# Side-chain substitutions in a minibinder against a fungal TUDOR domain protein

Target sequence, from the hypervirulence associated TUDOR domain-containing protein of Pseudozyma flocculosa: MSTLMPSSTAGSIRSPPPFEPGDRVVFWTRLDGRVVKLEGLVIAVEDEQADVHTTLGQRSRVVQGVSFVNIVAWDQAIVLGFVSYH

Starting sequence of the 94-residue helical minibinder: SEREERAVSRLINLFDRKERAIAAAAARNPSASIRQVLVLVRKAKRGLKEYRRALRRGKSSREQERKRKALVKIILEFQGDAALAEEELEEEAQ

In silico complex, binder last:
Amino acid sequence: MSTLMPSSTAGSIRSPPPFEPGDRVVFWTRLDGRVVKLEGLVIAVEDEQADVHTTLGQRSRVVQGVSFVNIVAWDQAIVLGFVSYH
Amino acid sequence: SEREERAVSRLINLFDRKERAIAAAAARNPSASIRQVLVLVRKAKRGLKEYRRALRRGKSSREQERKRKALVKIILEFQGDAALAEEELEEEAQ
Repeated sequence: MSTLMPSSTAGSIRSPPPFEPGDRVVFWTRLDGRVVKLEGLVIAVEDEQADVHTTLGQRSRVVQGVSFVNIVAWDQAIVLGFVSYH
Repeated sequence: SEREERAVSRLINLFDRKERAIAAAAARNPSASIRQVLVLVRKAKRGLKEYRRALRRGKSSREQERKRKALVKIILEFQGDAALAEEELEEEAQ
């Protein structure tokens, strides 16, 4: 079984996580000592953090352990104008 | 539009959750960096509510755009500071 959606709402005392694997997101992280804004796909979530596969340019990479504090859903980012339609 | 208003409502809920996480971190370790991030997320949340109010009241396009631009500036400032403090915020989860 390789499903990336193991969580369920049944029996949970905690609030559901705000992001799930498969979500398209905008996130902020540090690269070379500077804060950058990147776009990507959430591939794993744990402990209020996400691993995000980024597709910026032609380079594929996974940024591990991005705090939910630093993530916004793609559709919400578009409404505010952080990103533009492609 | 209704789609725009719904998206802003979801953003308010997301930022409320961000605020709660940051407030918990600040309670455990009230560093200047975490306190500033908390100030900024609260400001961003207020700006989101003000923007939603402008959308709901049908304010002019110019007024809505002014509020959106002001809100974006606040959110970008928040996200910059939050990313710089990320390791400190994570250590506070223990």

The site comprised a helical patch of the target (Q76, V79, L80), strand residues such as W28, V35 and S67, and loop residues including V69, N70 and F82. The binder met it mainly through helices 1 and 3. All structures and outcomes here were computed, and no affinity was measured. Each variant was compared with its parent, the best design up to that point.

## 1. L11E + A83P

The interface after L11E + A83P was predicted to be far less stable, and no reliable pose emerged. Binder L11 had packed against target Q76 and L80, and binder A83 against target W28 and V35. A charge on a nonpolar patch or a proline in helix 3 could each explain the loss.

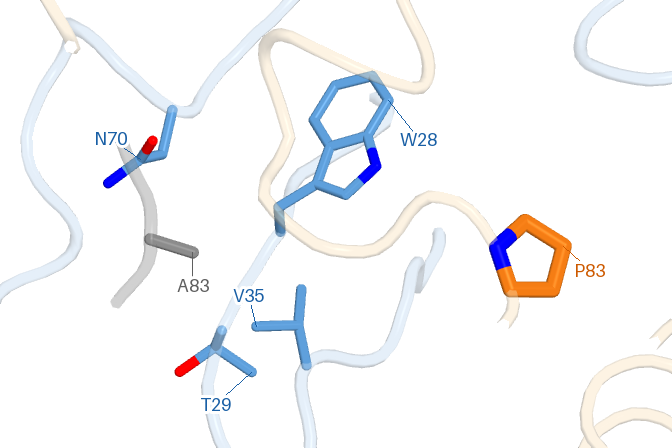
A83P laid onto the parent's pose near target W28, T29, V35 and N70, with the old side chain gray, the new one orange and target residues blue. Dashes in these pictures mark polar contacts in a single prediction; the text follows the consensus of the predictions, so the two can differ.

## 2. L11I + K18E

After L11I + K18E, the binder was expected to bind much more loosely, and its placement was uncertain. Binder K18 had hydrogen-bonded to the backbone of target V69 and I71. Glutamate cannot donate such bonds to carbonyls, making it a likelier cause than the conservative L11I.

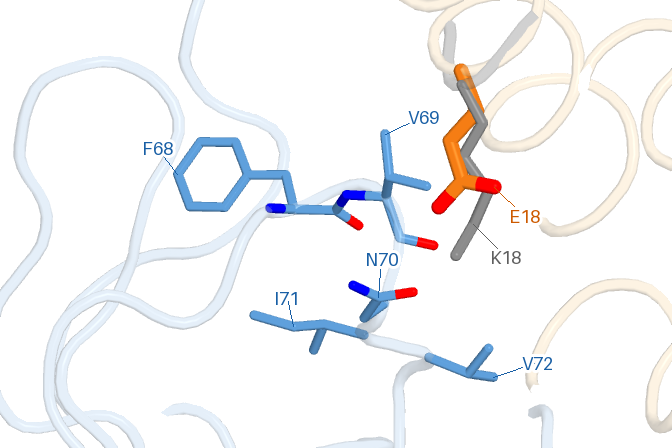
K18E laid onto the parent's pose beside target F68, V69 and I71.

## 3. L11I + I75V + E86I

Introducing L11I + I75V + E86I brought a predicted decline in binding. Binder I11 added target V79 to its contacts, and the smaller V75 still reached target F82. However, binder I86 lost glutamate's hydrogen bond to the target S67 backbone, and packing elsewhere on target V79 and L80 lapsed. No single cause was isolated.

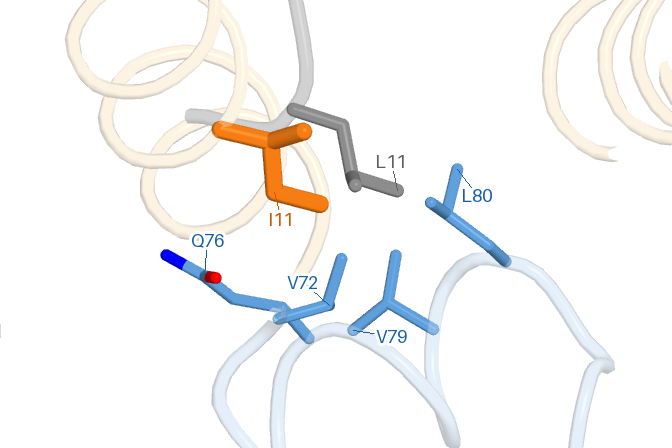
L11I beside target Q76, V79 and L80.

## 4. K18M + I75W + L76W

Under K18M + I75W + L76W, predicted affinity fell sharply, leaving no dependable pose. Methionine removed the hydrogen-bonding amine of binder K18, while two tryptophans may have crowded target F82, where binder I75 and L76 had packed.

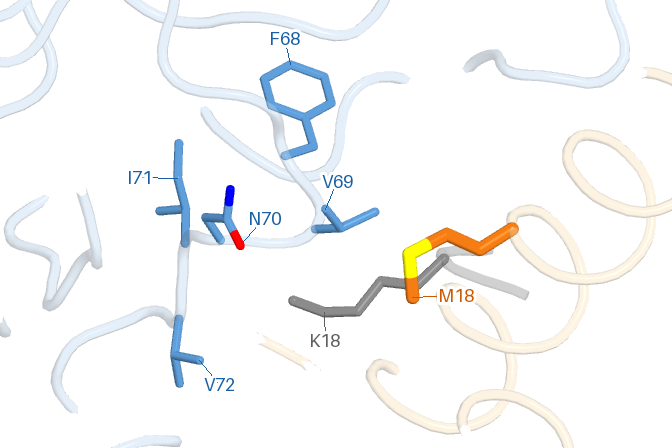
K18M near target F68, V69 and I71.

## 5. I22Q + E86D + E87K

With I22Q + E86D + E87K in place, the binder was predicted to fall far short of the parent and could not be placed reliably. Binder I22 had packed on target V69, which glutamine would suit less well. In helix 3, the shorter D86 may have missed target S67, and K87 put a positive charge near target R30.

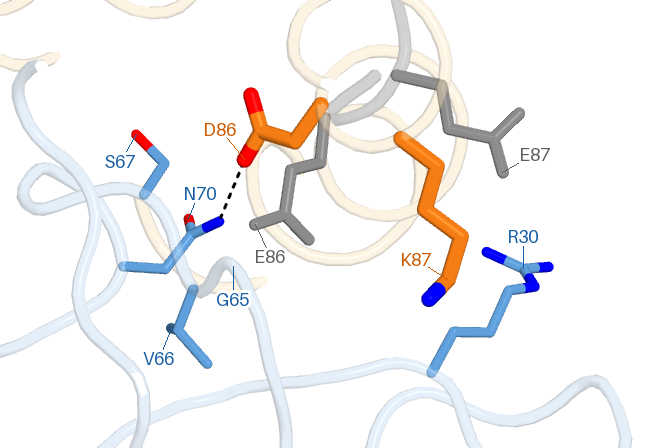
E86D + E87K near target R30, S67 and N70.

## 6. L11I + L76D + Q79M

In the computational screen, L11I + L76D + Q79M was predicted to strengthen binding, and this variant became the parent. Binder D76 exchanged packing on target F82 for a hydrogen bond to target W28, whose indole NH suits a carboxylate. Binder M79 gave up glutamine's bond to the target V69 backbone, but packed on target W28 and N70 and made a backbone hydrogen bond to the latter. Binder I11 extended to target V79, and binder F78 settled against target V69. The gain could not be assigned to one substitution.

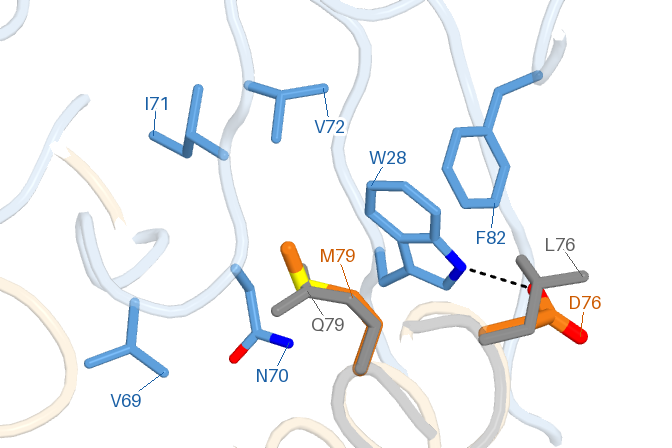
Q79M + L76D among target W28, V69, N70 and F82.

## 7. Y51F + M79L

The modelled interface after Y51F + M79L was much less stable. Binder position 51 had no steady target contact with either residue. Binder L79 still packed on target W28 and N70, but the backbone hydrogen bond to N70 disappeared. Branched leucine may have fitted less well than flexible methionine, although these modest changes did not fully explain the drop.

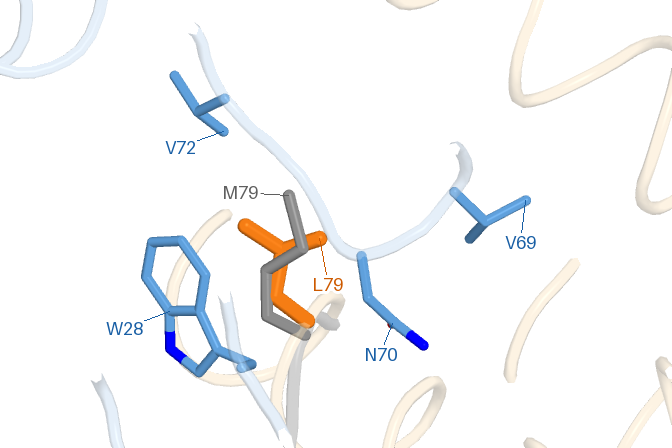
M79L beside target W28 and N70.

## 8. R68N + I75K + E87D

After R68N + I75K + E87D, the binder was expected to bind far more weakly, with no trustworthy pose. Asparagine was probably too short to reproduce the hydrogen bond from binder R68 to the target L80 backbone. Lysine put a charge where binder I75 had packed on target F82, and shortening binder E87 risked its salt bridge with target R30.

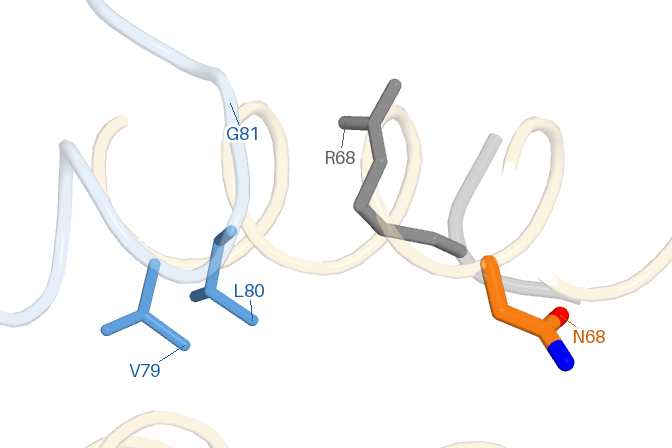
R68N laid onto the parent's pose near target V79, L80 and G81.

## 9. I11V + L14Q + L48I

Introducing I11V + L14Q + L48I produced no clear shift in predicted binding, and the parent was retained. Binder V11 kept target Q76 and L80 but lost V79. Binder Q14 gave up leucine's packing on target F19 and V72, suggesting that it was dispensable, while binder position 48 had hardly touched the target.

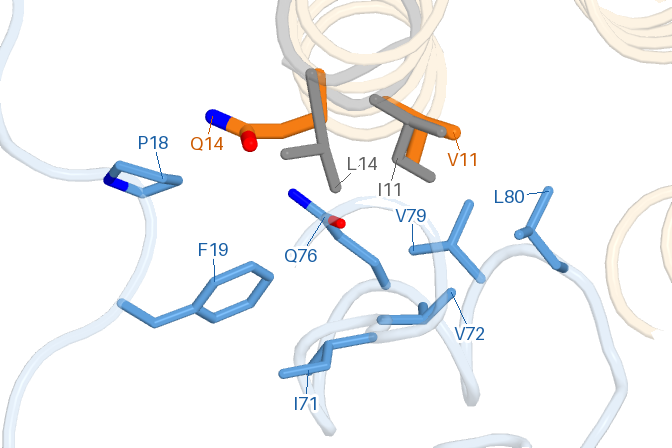
I11V + L14Q near target F19, V72, Q76, V79 and L80.

## 10. L14A + V72A

Under L14A + V72A, predicted affinity rose, and both substitutions were carried forward. Binder A14 only grazed target Q76, while binder A72 still packed on target F82. Binder L71 and I75 both gained contact with target L80. The smaller, helix-favoring alanines may have let helix 3 seat more closely, though neither was tested alone.

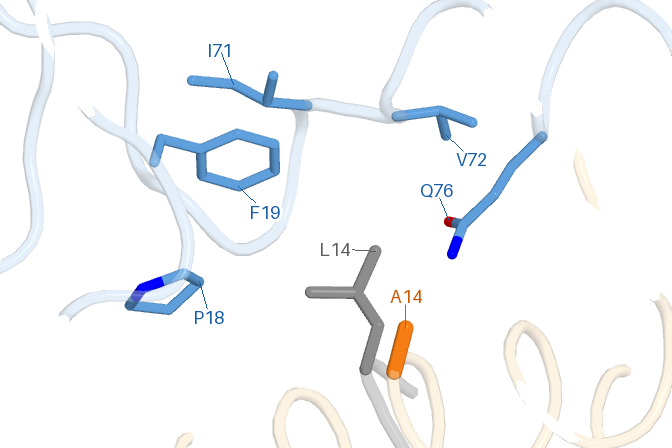
L14A near target F19, V72 and Q76.

## 11. A7I + K43L

With A7I + K43L in place, the binder roughly matched the parent in the predictions and did not replace it. Binder I7 packed on target Q76 and V79, which alanine had scarcely reached, but binder I11 lost V79, so one contact may simply have replaced another. Binder position 43 stayed off the interface.

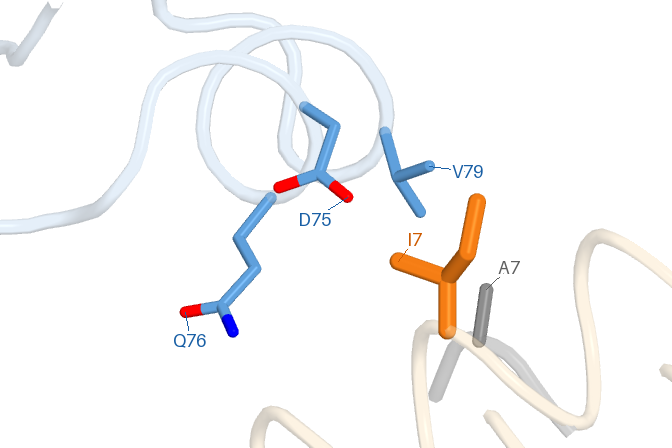
A7I beside target D75, Q76 and V79.

## 12. R10Q + I22M + A83V

R10Q + I22M + A83V was predicted to leave binding essentially unchanged and was not adopted. Binder position 10 remained marginal, and binder M22 preserved nonpolar packing on target V69. Binder V83 added target W28 and N70 to alanine's contacts with T29 and V35, without evident benefit.

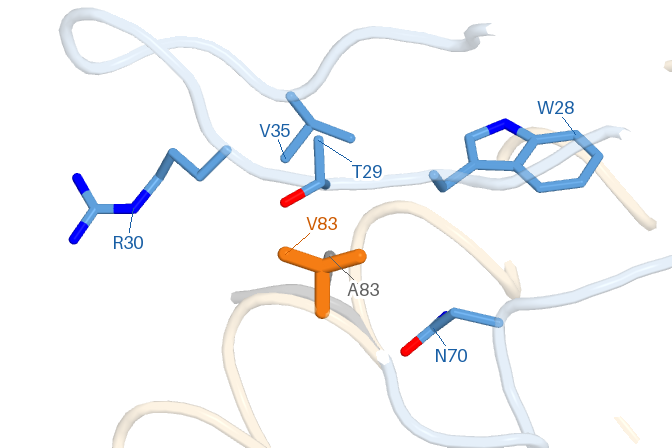
A83V among target W28, T29, V35 and N70.

## 13. K18R + F78H

The interface after K18R + F78H was computed to be far less stable. Binder R18 kept the hydrogen bonds to the backbone of target V69 and I71 but lost that to F68. The more polar binder H78 no longer packed on target V69, and binder M79 lost its backbone bond to target N70. Either substitution could have disturbed the fit around this loop.

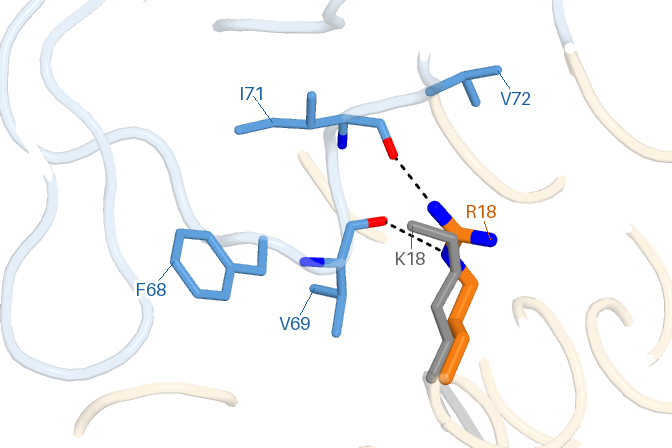
K18R beside target F68, V69 and I71.

## 14. I11K + R68L + D76E

After I11K + R68L + D76E, much looser binding was expected, and no convincing pose was found. Binder K11 brought a charge to target V79 and L80, and binder L68 could not replace arginine's bond to the L80 backbone. Binder E76 lengthened the acid that had bonded to target W28, seemingly the mildest change.

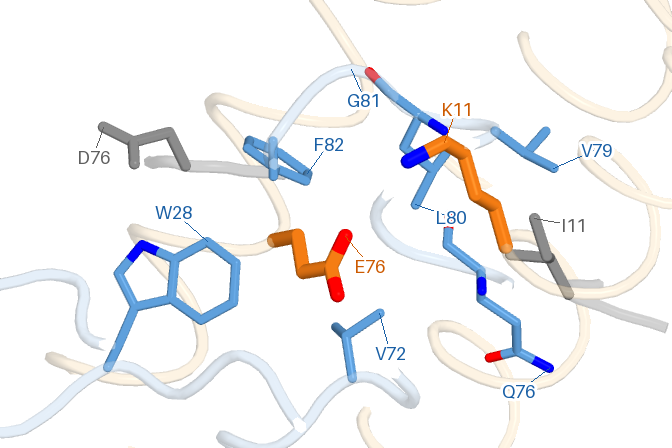
I11K + D76E laid onto the parent's pose near target W28, V79, L80 and F82.

## 15. R53Q + I74A + E86I

Introducing R53Q + I74A + E86I left predicted binding about level, so the parent stood. Binder positions 53 and 74 made no steady target contact. Binder I86 packed on target S67 and additionally V69. In this parent, E86 had only packed on S67, which may explain why its carboxylate was expendable.

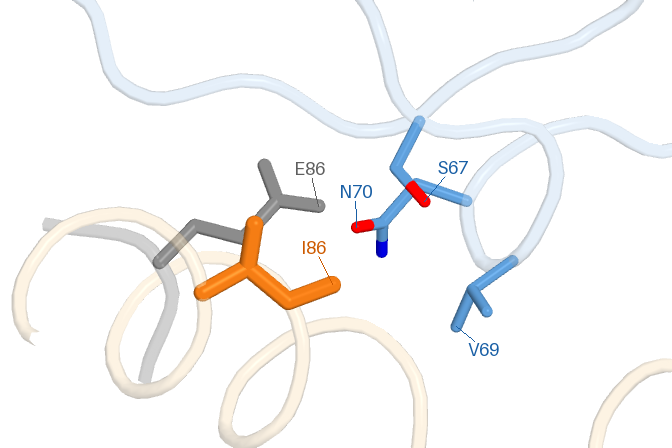
E86I beside target S67, V69 and N70.

## 16. D76E + A83T + L84F

Under D76E + A83T + L84F, predicted affinity barely moved, and the parent was kept. Binder E76 traded the bond to target W28 for a salt bridge with target K37 and packing on F82. Binder T83 and F84 kept their predecessors' contacts and added target R30. The tolerance of D76E here pointed toward I11K or R68L as the problem in variant 14.

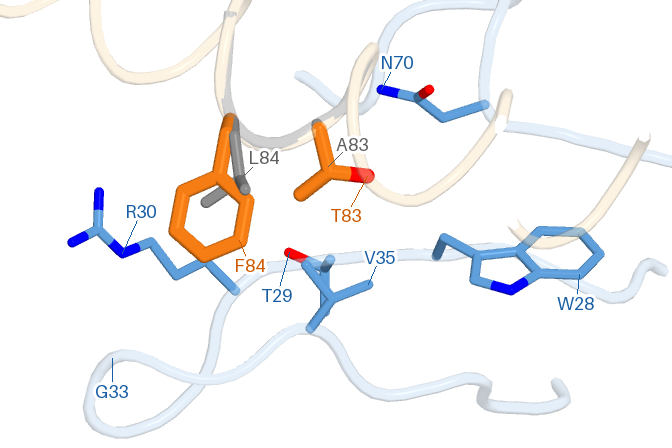
A83T + L84F near target T29, R30 and V35.

## 17. L48I + A83Q

With L48I + A83Q in place, the binder was predicted to perform much like the parent, which remained. Binder I48 lost a marginal contact with target L80. Binder Q83 formed hydrogen bonds to target R30, N70 and the W28 backbone, but binder L84 lost target V35. That loss, or the cost of desolvating the amide, may have offset the new bonds.

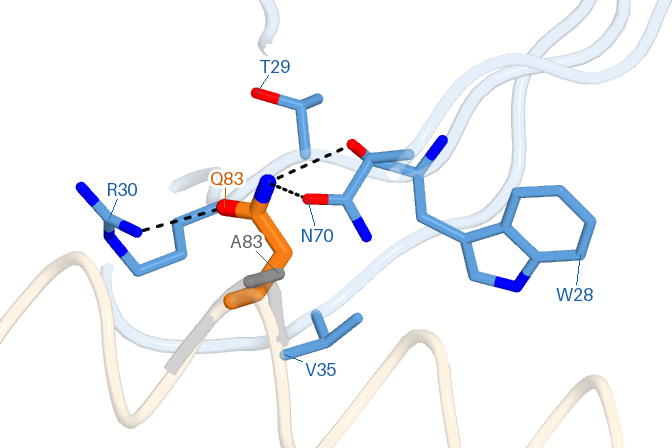
A83Q among target W28, T29, R30, V35 and N70.

## 18. R17M + F78Y

In the screen, R17M + F78Y was predicted to make little difference to binding and was not retained. Binder M17 packed on target P18, which arginine had only brushed. Binder Y78 replaced packing on target V69 with a hydrogen bond to its backbone, while binder K18 lost its own bond there, apparently an even exchange.

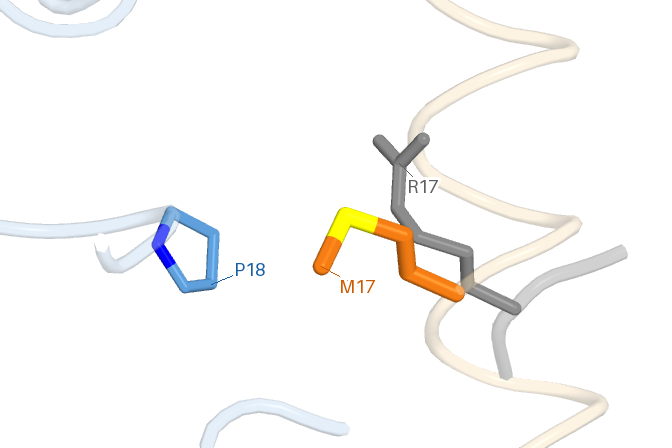
R17M beside target P18.

## What the predictions favored

The best design was variant 10, carrying L11I + L14A + V72A + L76D + Q79M. It had a confidently modelled interface and was predicted to bind far better than the starting design.

Final sequence: SEREERAVSRIINAFDRKERAIAAAAARNPSASIRQVLVLVRKAKRGLKEYRRALRRGKSSREQERKRKALAKIIDEFMGDAALAEEELEEEAQ

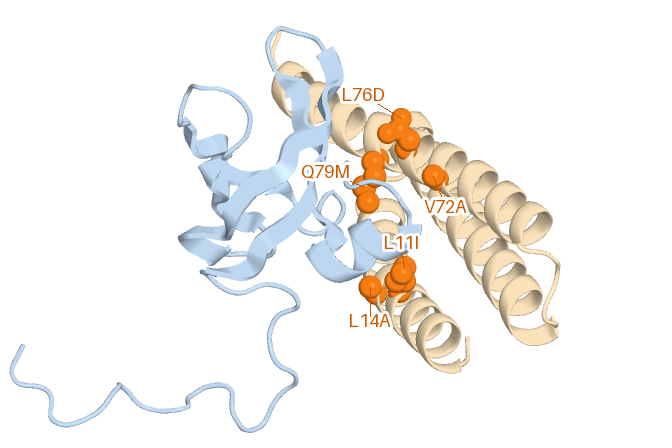
The final complex, with the target pale blue, the binder pale orange and side chains differing from the start shown as orange spheres.

The predictions favored nonpolar cover of target V79, L80 and F82, supplied by binder I11, L71 and I75 and a small A72, together with alanine at binder position 14. Around target V69, they favored lysine at binder position 18 to bond with the backbone, flanked by nonpolar I22 and aromatic F78. Binder R68 likewise reached the target L80 backbone. Near target W28 and N70, the preferred binder combination was an acid at 76 and methionine at 79. Binder positions 83, 84 and 86 accepted varied side chains without predicted gain.

The changes to avoid, each inferred from variants with several substitutions, were charges at binder positions 11 or 75, replacement of K18 or R68, tryptophans at 75 and 76, histidine at 78, leucine at 79 and proline in helix 3.